The target is the YrhB domain-containing protein from Micrococcales, and the sequence shown may be only one of its domains.

Target sequence: MIDAQQARATATEALGQLEQELGVPLALWEGDPEVEPVADHGDVWVVSWNSVEYLQTRDFYKQQLVGPIAIPKDGSGWFVLGTALPVAEELQEWRAATGRPSR

Starting binder, a 79-residue minibinder: SRRRRYLLVRFRVRLDNGKEVPVFAIIPADNEARARRAMERAEEYAEELIRRLREEAKKEGKVIRRAVISKEVIGAGEQ

Here is the predicted structure of the unmutated complex.
Amino acid sequence: MIDAQQARATATEALGQLEQELGVPLALWEGDPEVEPVADHGDVWVVSWNSVEYLQTRDFYKQQLVGPIAIPKDGSGWFVLGTALPVAEELQEWRAATGRPSR
Amino acid sequence: SRRRRYLLVRFRVRLDNGKEVPVFAIIPADNEARARRAMERAEEYAEELIRRLREEAKKEGKVIRRAVISKEVIGAGEQ
């Protein structure tokens, strides 16, 4: 089972990969009292992130249109959630598609 | 089971005042309907950027007469 600290490490690794592909520095959404950077959604951790520039400046024009990183607690591997639906609904689509119980 | 596929898309908003704002999006590629919804969301965001840039220019006494949104797939992957 993946705990919160392991989820943070996995998300950091995922951001390293995405950063190389996108050419933009990325970071976890830390230091914001209104954002829980590693959130517990039962069977999955949901990790918030964006570009370093947006997180440091909060400049609207630097915000990237990305979903959080989802990390299943069973260790099956991370993926990025879509942005079209609220997080809970995106997770329900993932659960249905992968044979996991609804929540 | 199956890995989820995605596309990395870069949107560029270019204005006739020379300003350019690049934004990236991650578009699910494993389902056509989800891909369409995510692209629509990204396009709505680009239109919002244009609206905000026009308002900022207006505060400086300038009018932006043209705005162009371009899209480029810059990568693809599986998760």
């Amino acid at each position: 089972m993946i705990d919160a600290q392991q989820a943070r490490a996995t998300a950091t690794e995922a951001l390293g990969q995405l950063e190389q592909e996108l050419g933009v520095p990325l970071a976890l959404w830390e230091g914001d009292p209104e954002v829980e950077p590693v959130a517990d959604h039962g069977d999955v951790w949901v990790v918030s992130w964006n570009s370093v520039e947006y997180l440091q400046t909060r400049d609207f024009y630097k915000q990237q249109l990305v979903g959080p990183i989802a990390i299943p607690k069973d260790g099956s591997g991370w993926f990025v959630l879509g942005t079209a639906l609220p997080v809970a609904e995106e997770l329900q689509e993932w659960r249905a598609a992968t044979g996991r119980p609804s929540r | 089971s199956r890995r989820r596929r995605y596309l990395l898309v870069r949107f560029r908003v270019r204005l006739d005042n020379g300003k350019e704002v690049p934004v990236f999006a991650i578009i699910p590629a494993d389902n056509e309907a989800r891909a369409r919804r995510a692209m629509e969301r990204a396009e709505e965001y680009a239109e919002e950027l244009i609206r905000r840039l026009r308002e900022e220019a207006k505060k400086e006494g300038k009018v932006i007469r043209r705005a162009v949104i371009s899209k480029e797939v810059i990568g693809a992957g599986e998760q």

All structures and all effects on binding described here are computed predictions; none has been measured.

The first mutant carries Arg52His, in helix 1 of the binder. Computed binding stays about level with the starting design, so the edit is not kept. Arg52 packs on the target's Phe60 and Tyr61, and its backbone hydrogen-bonds to Tyr61. His52 keeps all of this. Nearby, binder residues Tyr45 and Glu48 lose their packing on Phe60, while Arg41 gains contact with Thr83. Histidine's aromatic ring probably suits these two aromatic residues about as well as arginine's long chain does.

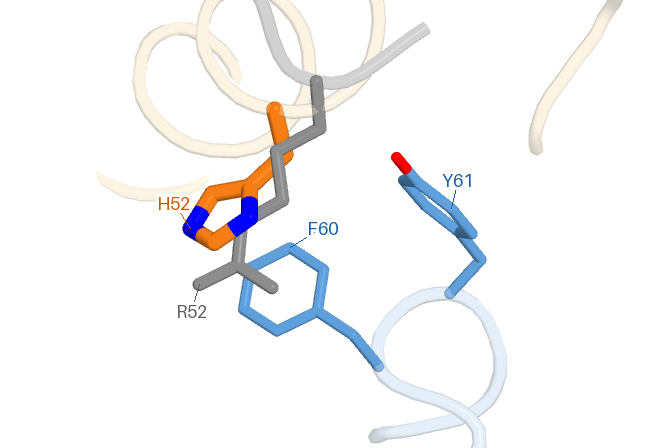
Close-up of Arg52His, with the old side chain in gray, the new one in orange, and the target's Phe60 and Tyr61 in blue. Here and below, any dashes link polar atoms that lie close in one sampled model; the discussion ignores those that don't recur across predictions.

Next come Ala25Glu, in strand 2, and Ile74Leu, in strand 3. The pair underperforms in silico, and the starting design remains the best design so far. Ala25 packs on the target's Leu65, whereas Ile74 makes only marginal contact with Glu21 and Leu22. The mutant's placement is not predicted reliably, so its new contacts can't be read. Glutamate puts a charge beside a greasy leucine, which may be the main problem, but the two edits were not separated.

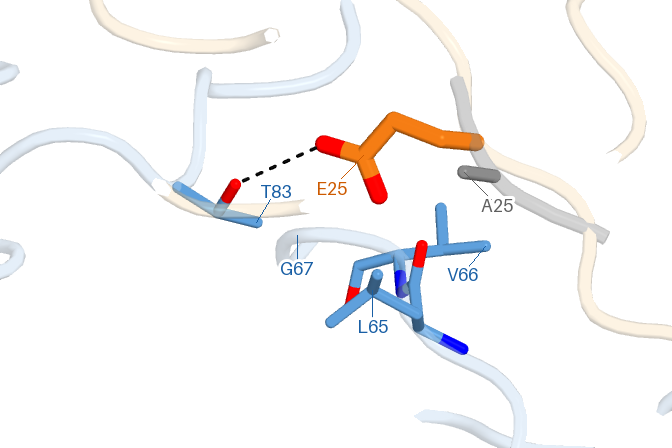
Close-up of Ala25Glu, with the target's Leu65, Val66, Gly67 and Thr83.

Another mutant pairs Ile26Trp, in strand 2, with Gln79Thr, in strand 3. It comes out far behind in the prediction and is dropped. Ile26 packs on the target's Trp49, Val66 and Val80. Gln79 packs on Trp78 and Phe79, and its side chain hydrogen-bonds to the backbone of Val80. No trustworthy pose emerges for either replacement. Tryptophan is much bulkier than isoleucine and may not fit among those three residues, though the loss of Gln79 could matter just as much.

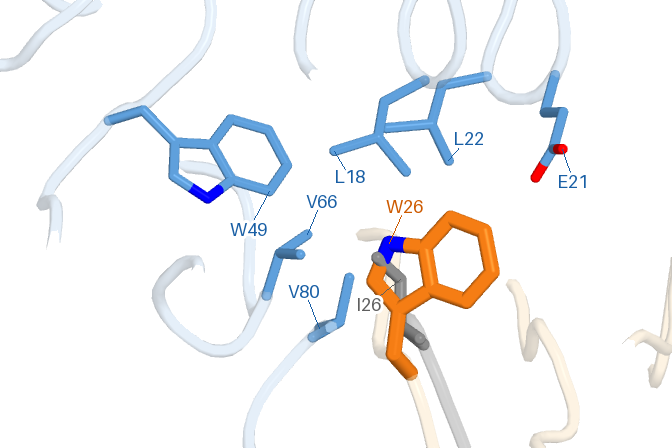
Close-up of Ile26Trp, with the target's Leu18, Glu21, Leu22, Trp49, Val66 and Val80.

Arg37Lys and Leu53Val, both in helix 1, are tried together. The predicted effect is negative, and neither edit is carried forward. Arg37 forms a salt bridge with the target's Glu93, and Leu53 packs on Tyr61. Both edits are conservative: lysine keeps the positive charge, and valine stays hydrophobic though smaller. With the mutant's pose uncertain, the contacts don't show which change does the harm, or how.

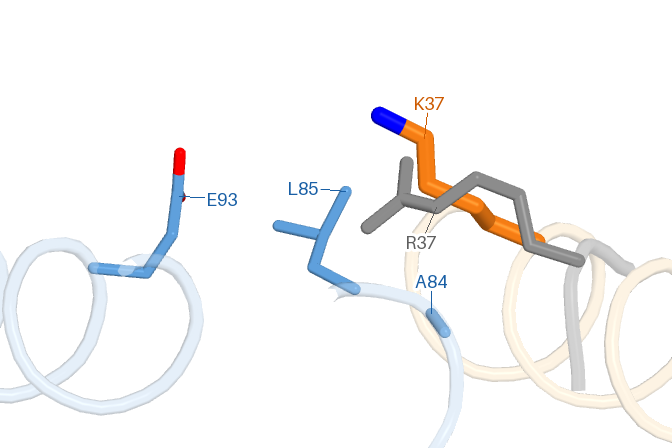
Close-up of Arg37Lys, with the target's Ala84, Leu85 and Glu93.

Glu56Leu, also in helix 1, is tested alone. Computed binding goes down, and glutamate stays. Glu56 both packs on the target's Tyr61 and hydrogen-bonds to it. The pose of Leu56 is not dependable, but a leucine side chain cannot form a hydrogen bond, so the likely cost is that polar link to the tyrosine.

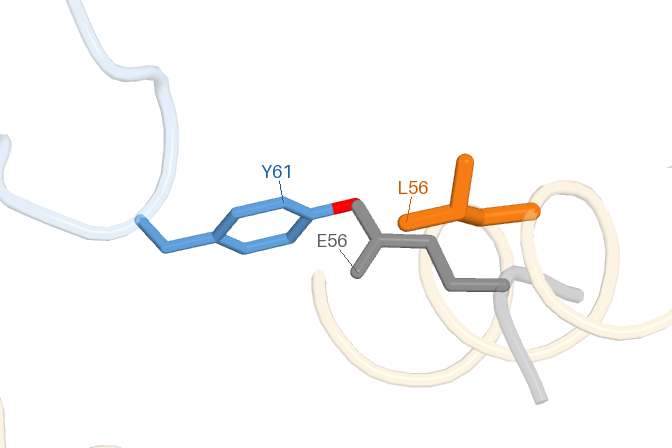
Close-up of Glu56Leu, with the target's Tyr61.

The following mutant combines Phe24Tyr, in strand 2, with Arg34Glu, in helix 1. It comes out behind in the prediction, leaving the starting design in place. Phe24 packs on the target's Leu22, Val24, Leu26, Gln64 and Val66, while its backbone hydrogen-bonds to Gln64 and pairs with the backbone of Leu65. Arg34 forms salt bridges with Glu90 and Glu93. The mutant's own contacts are too uncertain to use. Reversing the charge at position 34 sets acid against acid, a plausible cause, but the share due to tyrosine is unknown.

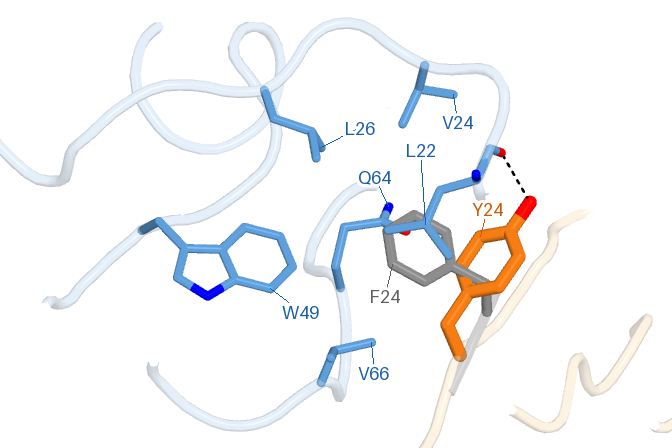
Close-up of Phe24Tyr, with the target's Leu22, Val24, Leu26, Trp49, Gln64 and Val66.

Phe24Tyr returns, now with Val23Ser beside it in strand 2. This pair also underperforms in silico and is set aside. Val23 packs on the target's Gln64, next to the broad set of contacts made by Phe24. Serine is smaller and more polar than valine, so some packing may be lost, but the pose is again unreliable. Tyrosine at position 24 has now appeared in two weaker mutants, always with a partner, so its own effect remains open.

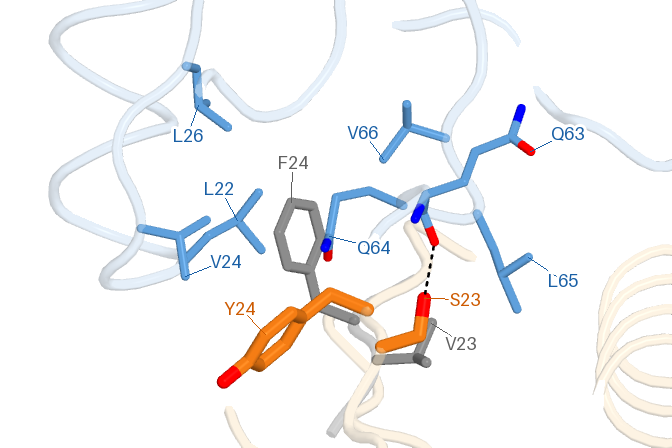
Close-up of Phe24Tyr and Val23Ser, with the target's Leu22, Val24, Leu26, Gln63, Gln64, Leu65 and Val66.

Leu49Glu, in helix 1, is joined by Gln79His, in strand 3. Computed binding goes down by a large margin, and both edits are discarded. Leu49 packs on the target's Phe60 and Tyr61; Gln79 touches Trp78 and Phe79 and hydrogen-bonds to the backbone of Val80. No credible pose is available for the mutant. A charged glutamate is probably a poor substitute for leucine against two aromatic residues, but the change at position 79 may contribute too.

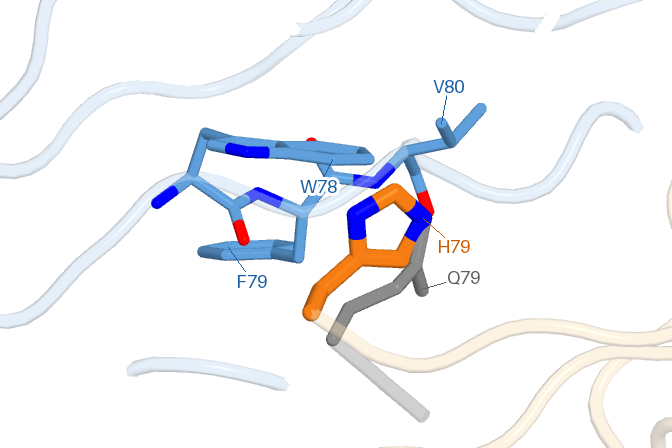
Close-up of Gln79His, with the variant laid onto the earlier design's pose, beside the target's Trp78, Phe79 and Val80.

In the next mutant, Ile26Asp in strand 2 accompanies Ala38Leu in helix 1. The predicted effect is negative, and the best design so far is unchanged. Ile26 packs on the target's Trp49, Val66 and Val80, while Ala38 makes only slight contact with Ala84. The replacements can't be placed with confidence. Aspartate brings charge into a hydrophobic contact, which likely hurts; whether the larger leucine at position 38 adds to the loss can't be told.

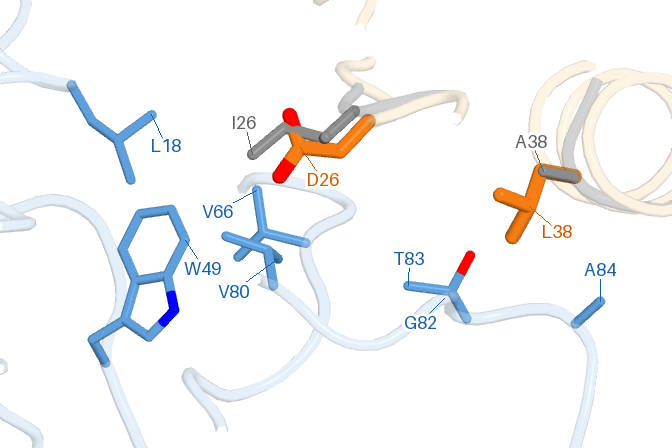
Close-up of Ile26Asp and Ala38Leu, with the variant laid onto the earlier design's pose, beside the target's Leu18, Trp49, Val66, Val80, Gly82, Thr83 and Ala84.

Position 38 is edited again, this time alone, as Ala38Ser. The mutant comes out far ahead in the prediction and becomes the best design so far. Its contacts hardly account for so large a gain: like Ala38, Ser38 only grazes the target's Ala84. Elsewhere, the backbone of Ile26 gains a hydrogen bond with the backbone of Leu65, while the Tyr45 side chain loses one to the backbone of Gln63.

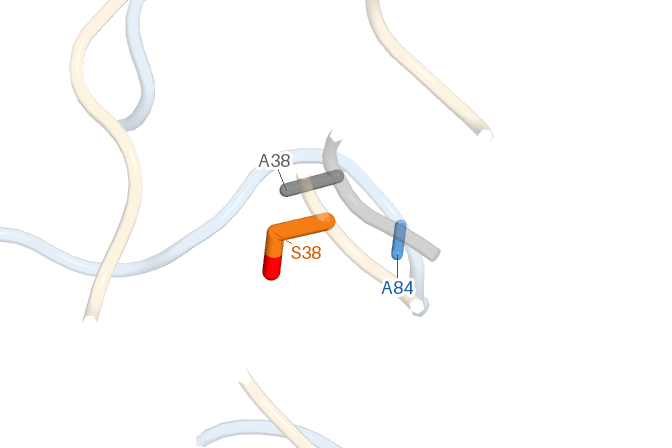
Close-up of Ala38Ser, with the target's Ala84.

On top of Ala38Ser, Phe24Asn is made in strand 2. It outperforms the best design so far in silico and is kept. In that parent, Phe24 packs on the target's Leu22, Val24 and Gln64. Asn24 packs only on Leu22, but its side chain hydrogen-bonds to Gln64, and the backbone pairing with Leu65 survives. The backbone hydrogen bond to Gln64 is lost. Matching a polar side chain to the polar glutamine may outweigh the lost packing.

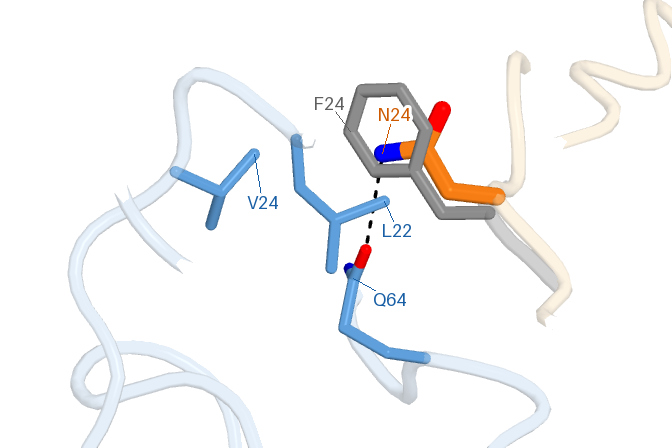
Close-up of Phe24Asn, with the target's Leu22, Val24 and Gln64.

Asn24Ser is then combined with Arg2Gln, in the loop at the start of the binder. Computed binding goes down, so Asn24 and Arg2 stay. Position 2 has no steady contact with the target before or after. Ser24 hydrogen-bonds to Gln64 through both side chain and backbone and keeps the backbone pairing with Leu65, but it no longer packs on Leu22. Serine's smaller size may explain that lost contact and part of the decline, although Arg2Gln can't be ruled out.

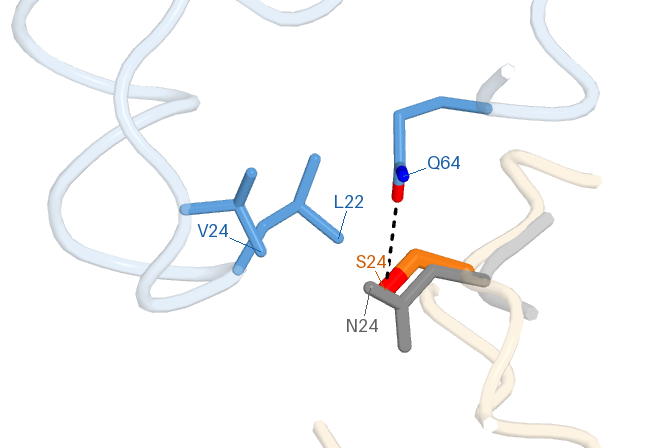
Close-up of Asn24Ser, with the target's Leu22, Val24 and Gln64.

Pro22Ile, in strand 2, and Ser38Asp, in helix 1, are introduced together. The pair comes out ahead in the prediction and is carried forward. Residue 22 barely meets the target's Tyr61 in either form. Asp38 changes more: it packs on Gly82, and its side chain hydrogen-bonds to the backbone of Thr83. The backbone of Glu78 also gains a hydrogen bond to Gln17, while Tyr45 loses its bond to the backbone of Phe60. The new polar contact at position 38 is a likely contributor, but the edits were not tested apart.

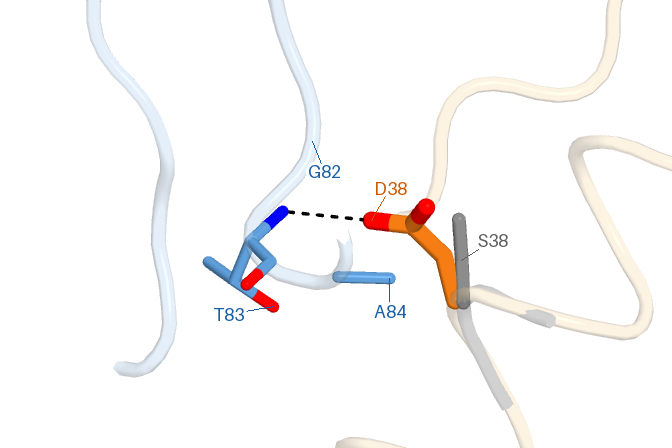
Close-up of Ser38Asp, with the target's Gly82, Thr83 and Ala84.

The next pair is Leu15Ala, in strand 1, and Tyr45Asp, in helix 1. The predicted effect is positive, and both edits are kept. Residue 15 has no steady contact with the target in either form. Tyr45 packs on Phe60 and Leu65; Asp45 retains only Leu65. Meanwhile Phe11 gains packing on Leu65, the backbone of Asn24 bonds to Gln64 again, and Asp38 adds a hydrogen bond to the backbone of Ala84 while losing its packing on Gly82. Ile26 loses its backbone bond to Leu65. These mixed changes don't reveal which edit helps.

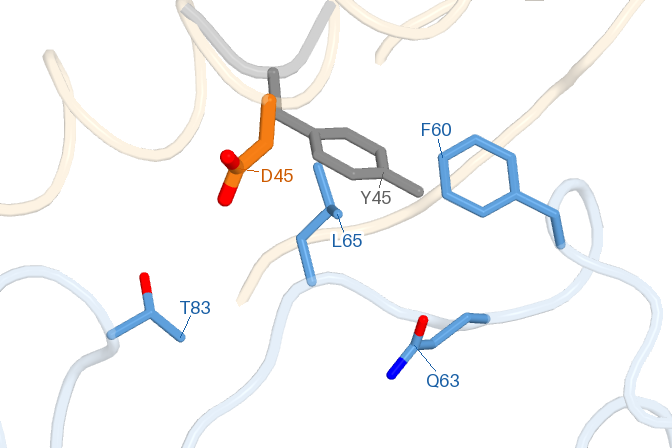
Close-up of Tyr45Asp, with the target's Phe60, Gln63, Leu65 and Thr83.

Tyr6Phe, in strand 1, is tried singly. It is predicted to bind about as well as its parent and is not adopted. Tyr6 hydrogen-bonds to the target's Gln17 and Glu21 and packs on Leu18, Glu21 and Val80. Phe6 keeps the packing on Leu18 and Val80 but has no hydroxyl to bond with. Those hydrogen bonds therefore seem to add little in the prediction.

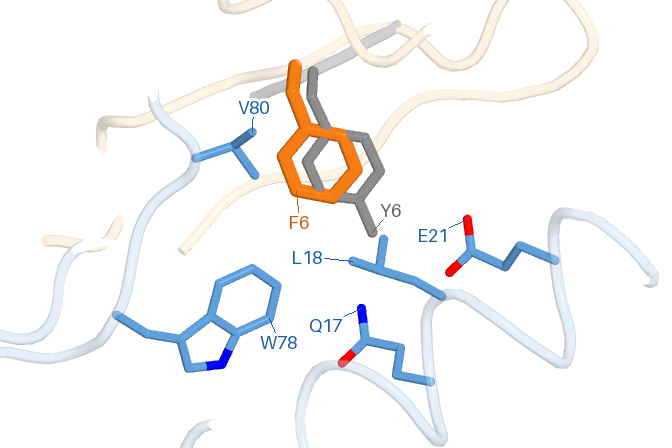
Close-up of Tyr6Phe, with the target's Gln17, Leu18, Glu21, Trp78 and Val80.

Tyr6His is paired with Glu78Ile, in strand 3. Computed binding is essentially unchanged, so the parent stands. His6 keeps its packing on Leu18 and a hydrogen bond to Glu21, but loses the bond to Gln17 and the packing on Val80. At position 78, the hydrogen bond to Gln17 comes from the backbone, and it survives the change of side chain. That may be why this edit costs so little.

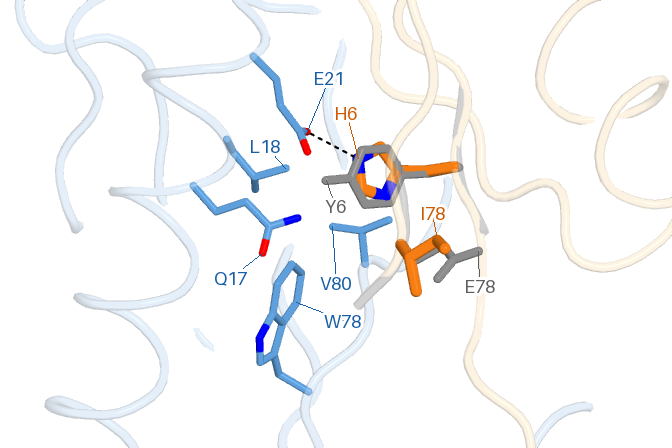
Close-up of Tyr6His and Glu78Ile, with the target's Gln17, Leu18, Glu21, Trp78 and Val80.

Tyr6His appears once more, now with Leu53Val in helix 1. In silico, this mutant neither outperforms nor underperforms its parent, and it is not kept. His6 makes the same contacts as before, and Val53 still packs on the target's Tyr61, as Leu53 does. Lys19 gains contact with Tyr61 while Leu49 loses its own. A smaller hydrophobic side chain at position 53 seems tolerable here.

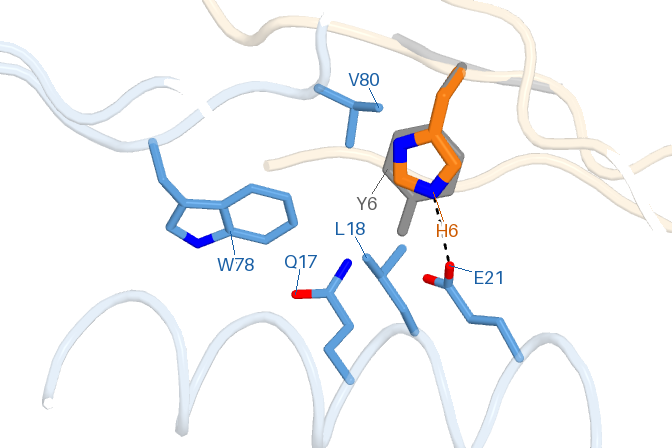
Close-up of Tyr6His, with the target's Gln17, Leu18, Glu21, Trp78 and Val80.

Arg41Lys, in helix 1, is a single edit. The prediction puts it level with the best design so far, and arginine is retained. Both side chains pack on the target's Thr83 and Ala84, but only arginine hydrogen-bonds to the backbone of Thr83. Packing by a long, basic side chain may be enough at this position.

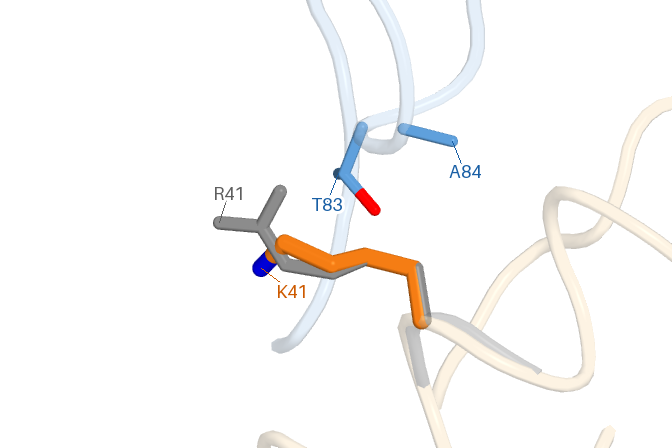
Close-up of Arg41Lys, with the target's Thr83 and Ala84.

Asp45Glu, also in helix 1, lengthens the acidic side chain. Its predicted effect is neutral, and Asp45 remains. Both residues pack on Leu65, and Glu45 adds a hydrogen bond to Thr83. That extra contact brings no visible benefit in the prediction.

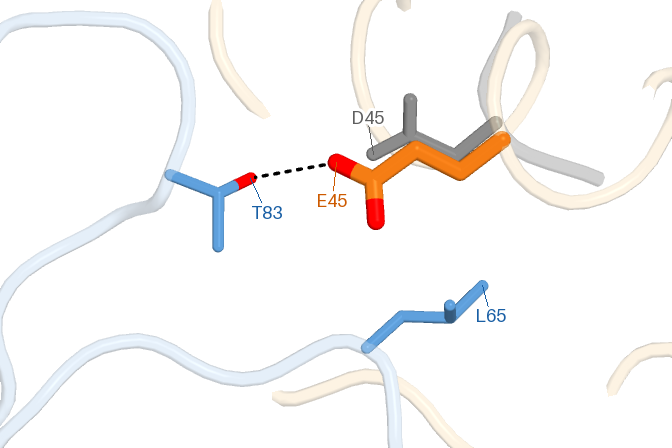
Close-up of Asp45Glu, with the target's Leu65 and Thr83.

The overall best is therefore the mutant that brought in Leu15Ala and Tyr45Asp. Relative to the start, it carries Leu15Ala, Pro22Ile, Phe24Asn, Ala38Asp and Tyr45Asp. It is predicted to bind far better than the starting design, with a confidently modelled interface.

Best design: SRRRRYLLVRFRVRADNGKEVIVNAIIPADNEARARRDMERAEEDAEELIRRLREEAKKEGKVIRRAVISKEVIGAGEQ

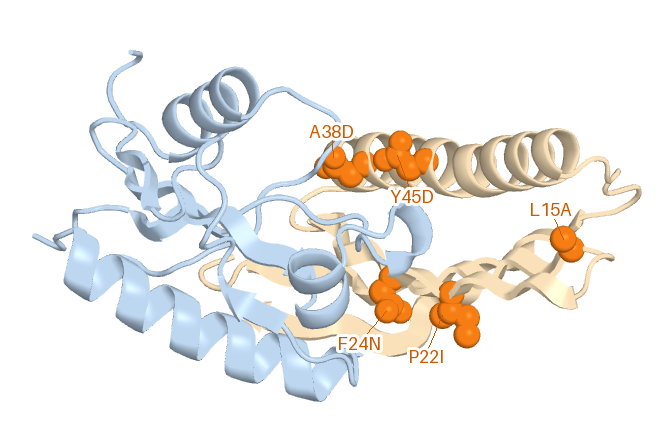
The whole final complex, with the target in pale blue, the binder in pale orange, and the side chains that differ from the start as orange spheres.

For this target, the predictions favor a binder that matches a hydrophobic center with selected polar and charged contacts around it. Ile26 sits in that center, against the target's Leu18, Leu22, Trp49, Val66 and Val80. A medium-sized hydrophobic side chain looks best there, since the mutants with tryptophan or aspartate both fall behind, though each carried a second edit. Small Ala25 and hydrophobic Leu49 also look worth keeping, and a charge at either is best avoided, with the same caution. Position 53 needs a hydrophobic residue for Tyr61; valine appears in one weaker pair and one neutral pair.

At position 24, the predictions favor asparagine, which bonds to Gln64 and still reaches Leu22. Phenylalanine is weaker in a direct comparison, while tyrosine and serine appear only in weaker pairs. At position 38, small or polar side chains do well: serine clearly beats alanine, and aspartate belongs to an improved pair, bonding to the backbone of Thr83 and Ala84. Asp38 does lie close to the like-charged Glu90, so adding more acid nearby seems unwise.

Basic residues at positions 34 and 37 suit the target's Glu90 and Glu93. The mutants that reverse the first charge or swap the second arginine for lysine both weaken, but neither edit was isolated. Glu56 is better supported, because replacing it alone with leucine lowers predicted binding to Tyr61's side of the interface. Gln79 deserves care, since both mutants that change it fall far behind, each with another edit.

Other positions look forgiving. Residue 6 accepts phenylalanine, and histidine in two pairs; residue 41 accepts lysine, residue 52 histidine, and residue 45 either acid. An added or lost hydrogen bond at these places does little in the prediction, so a contact count alone is a poor guide to which edit to keep.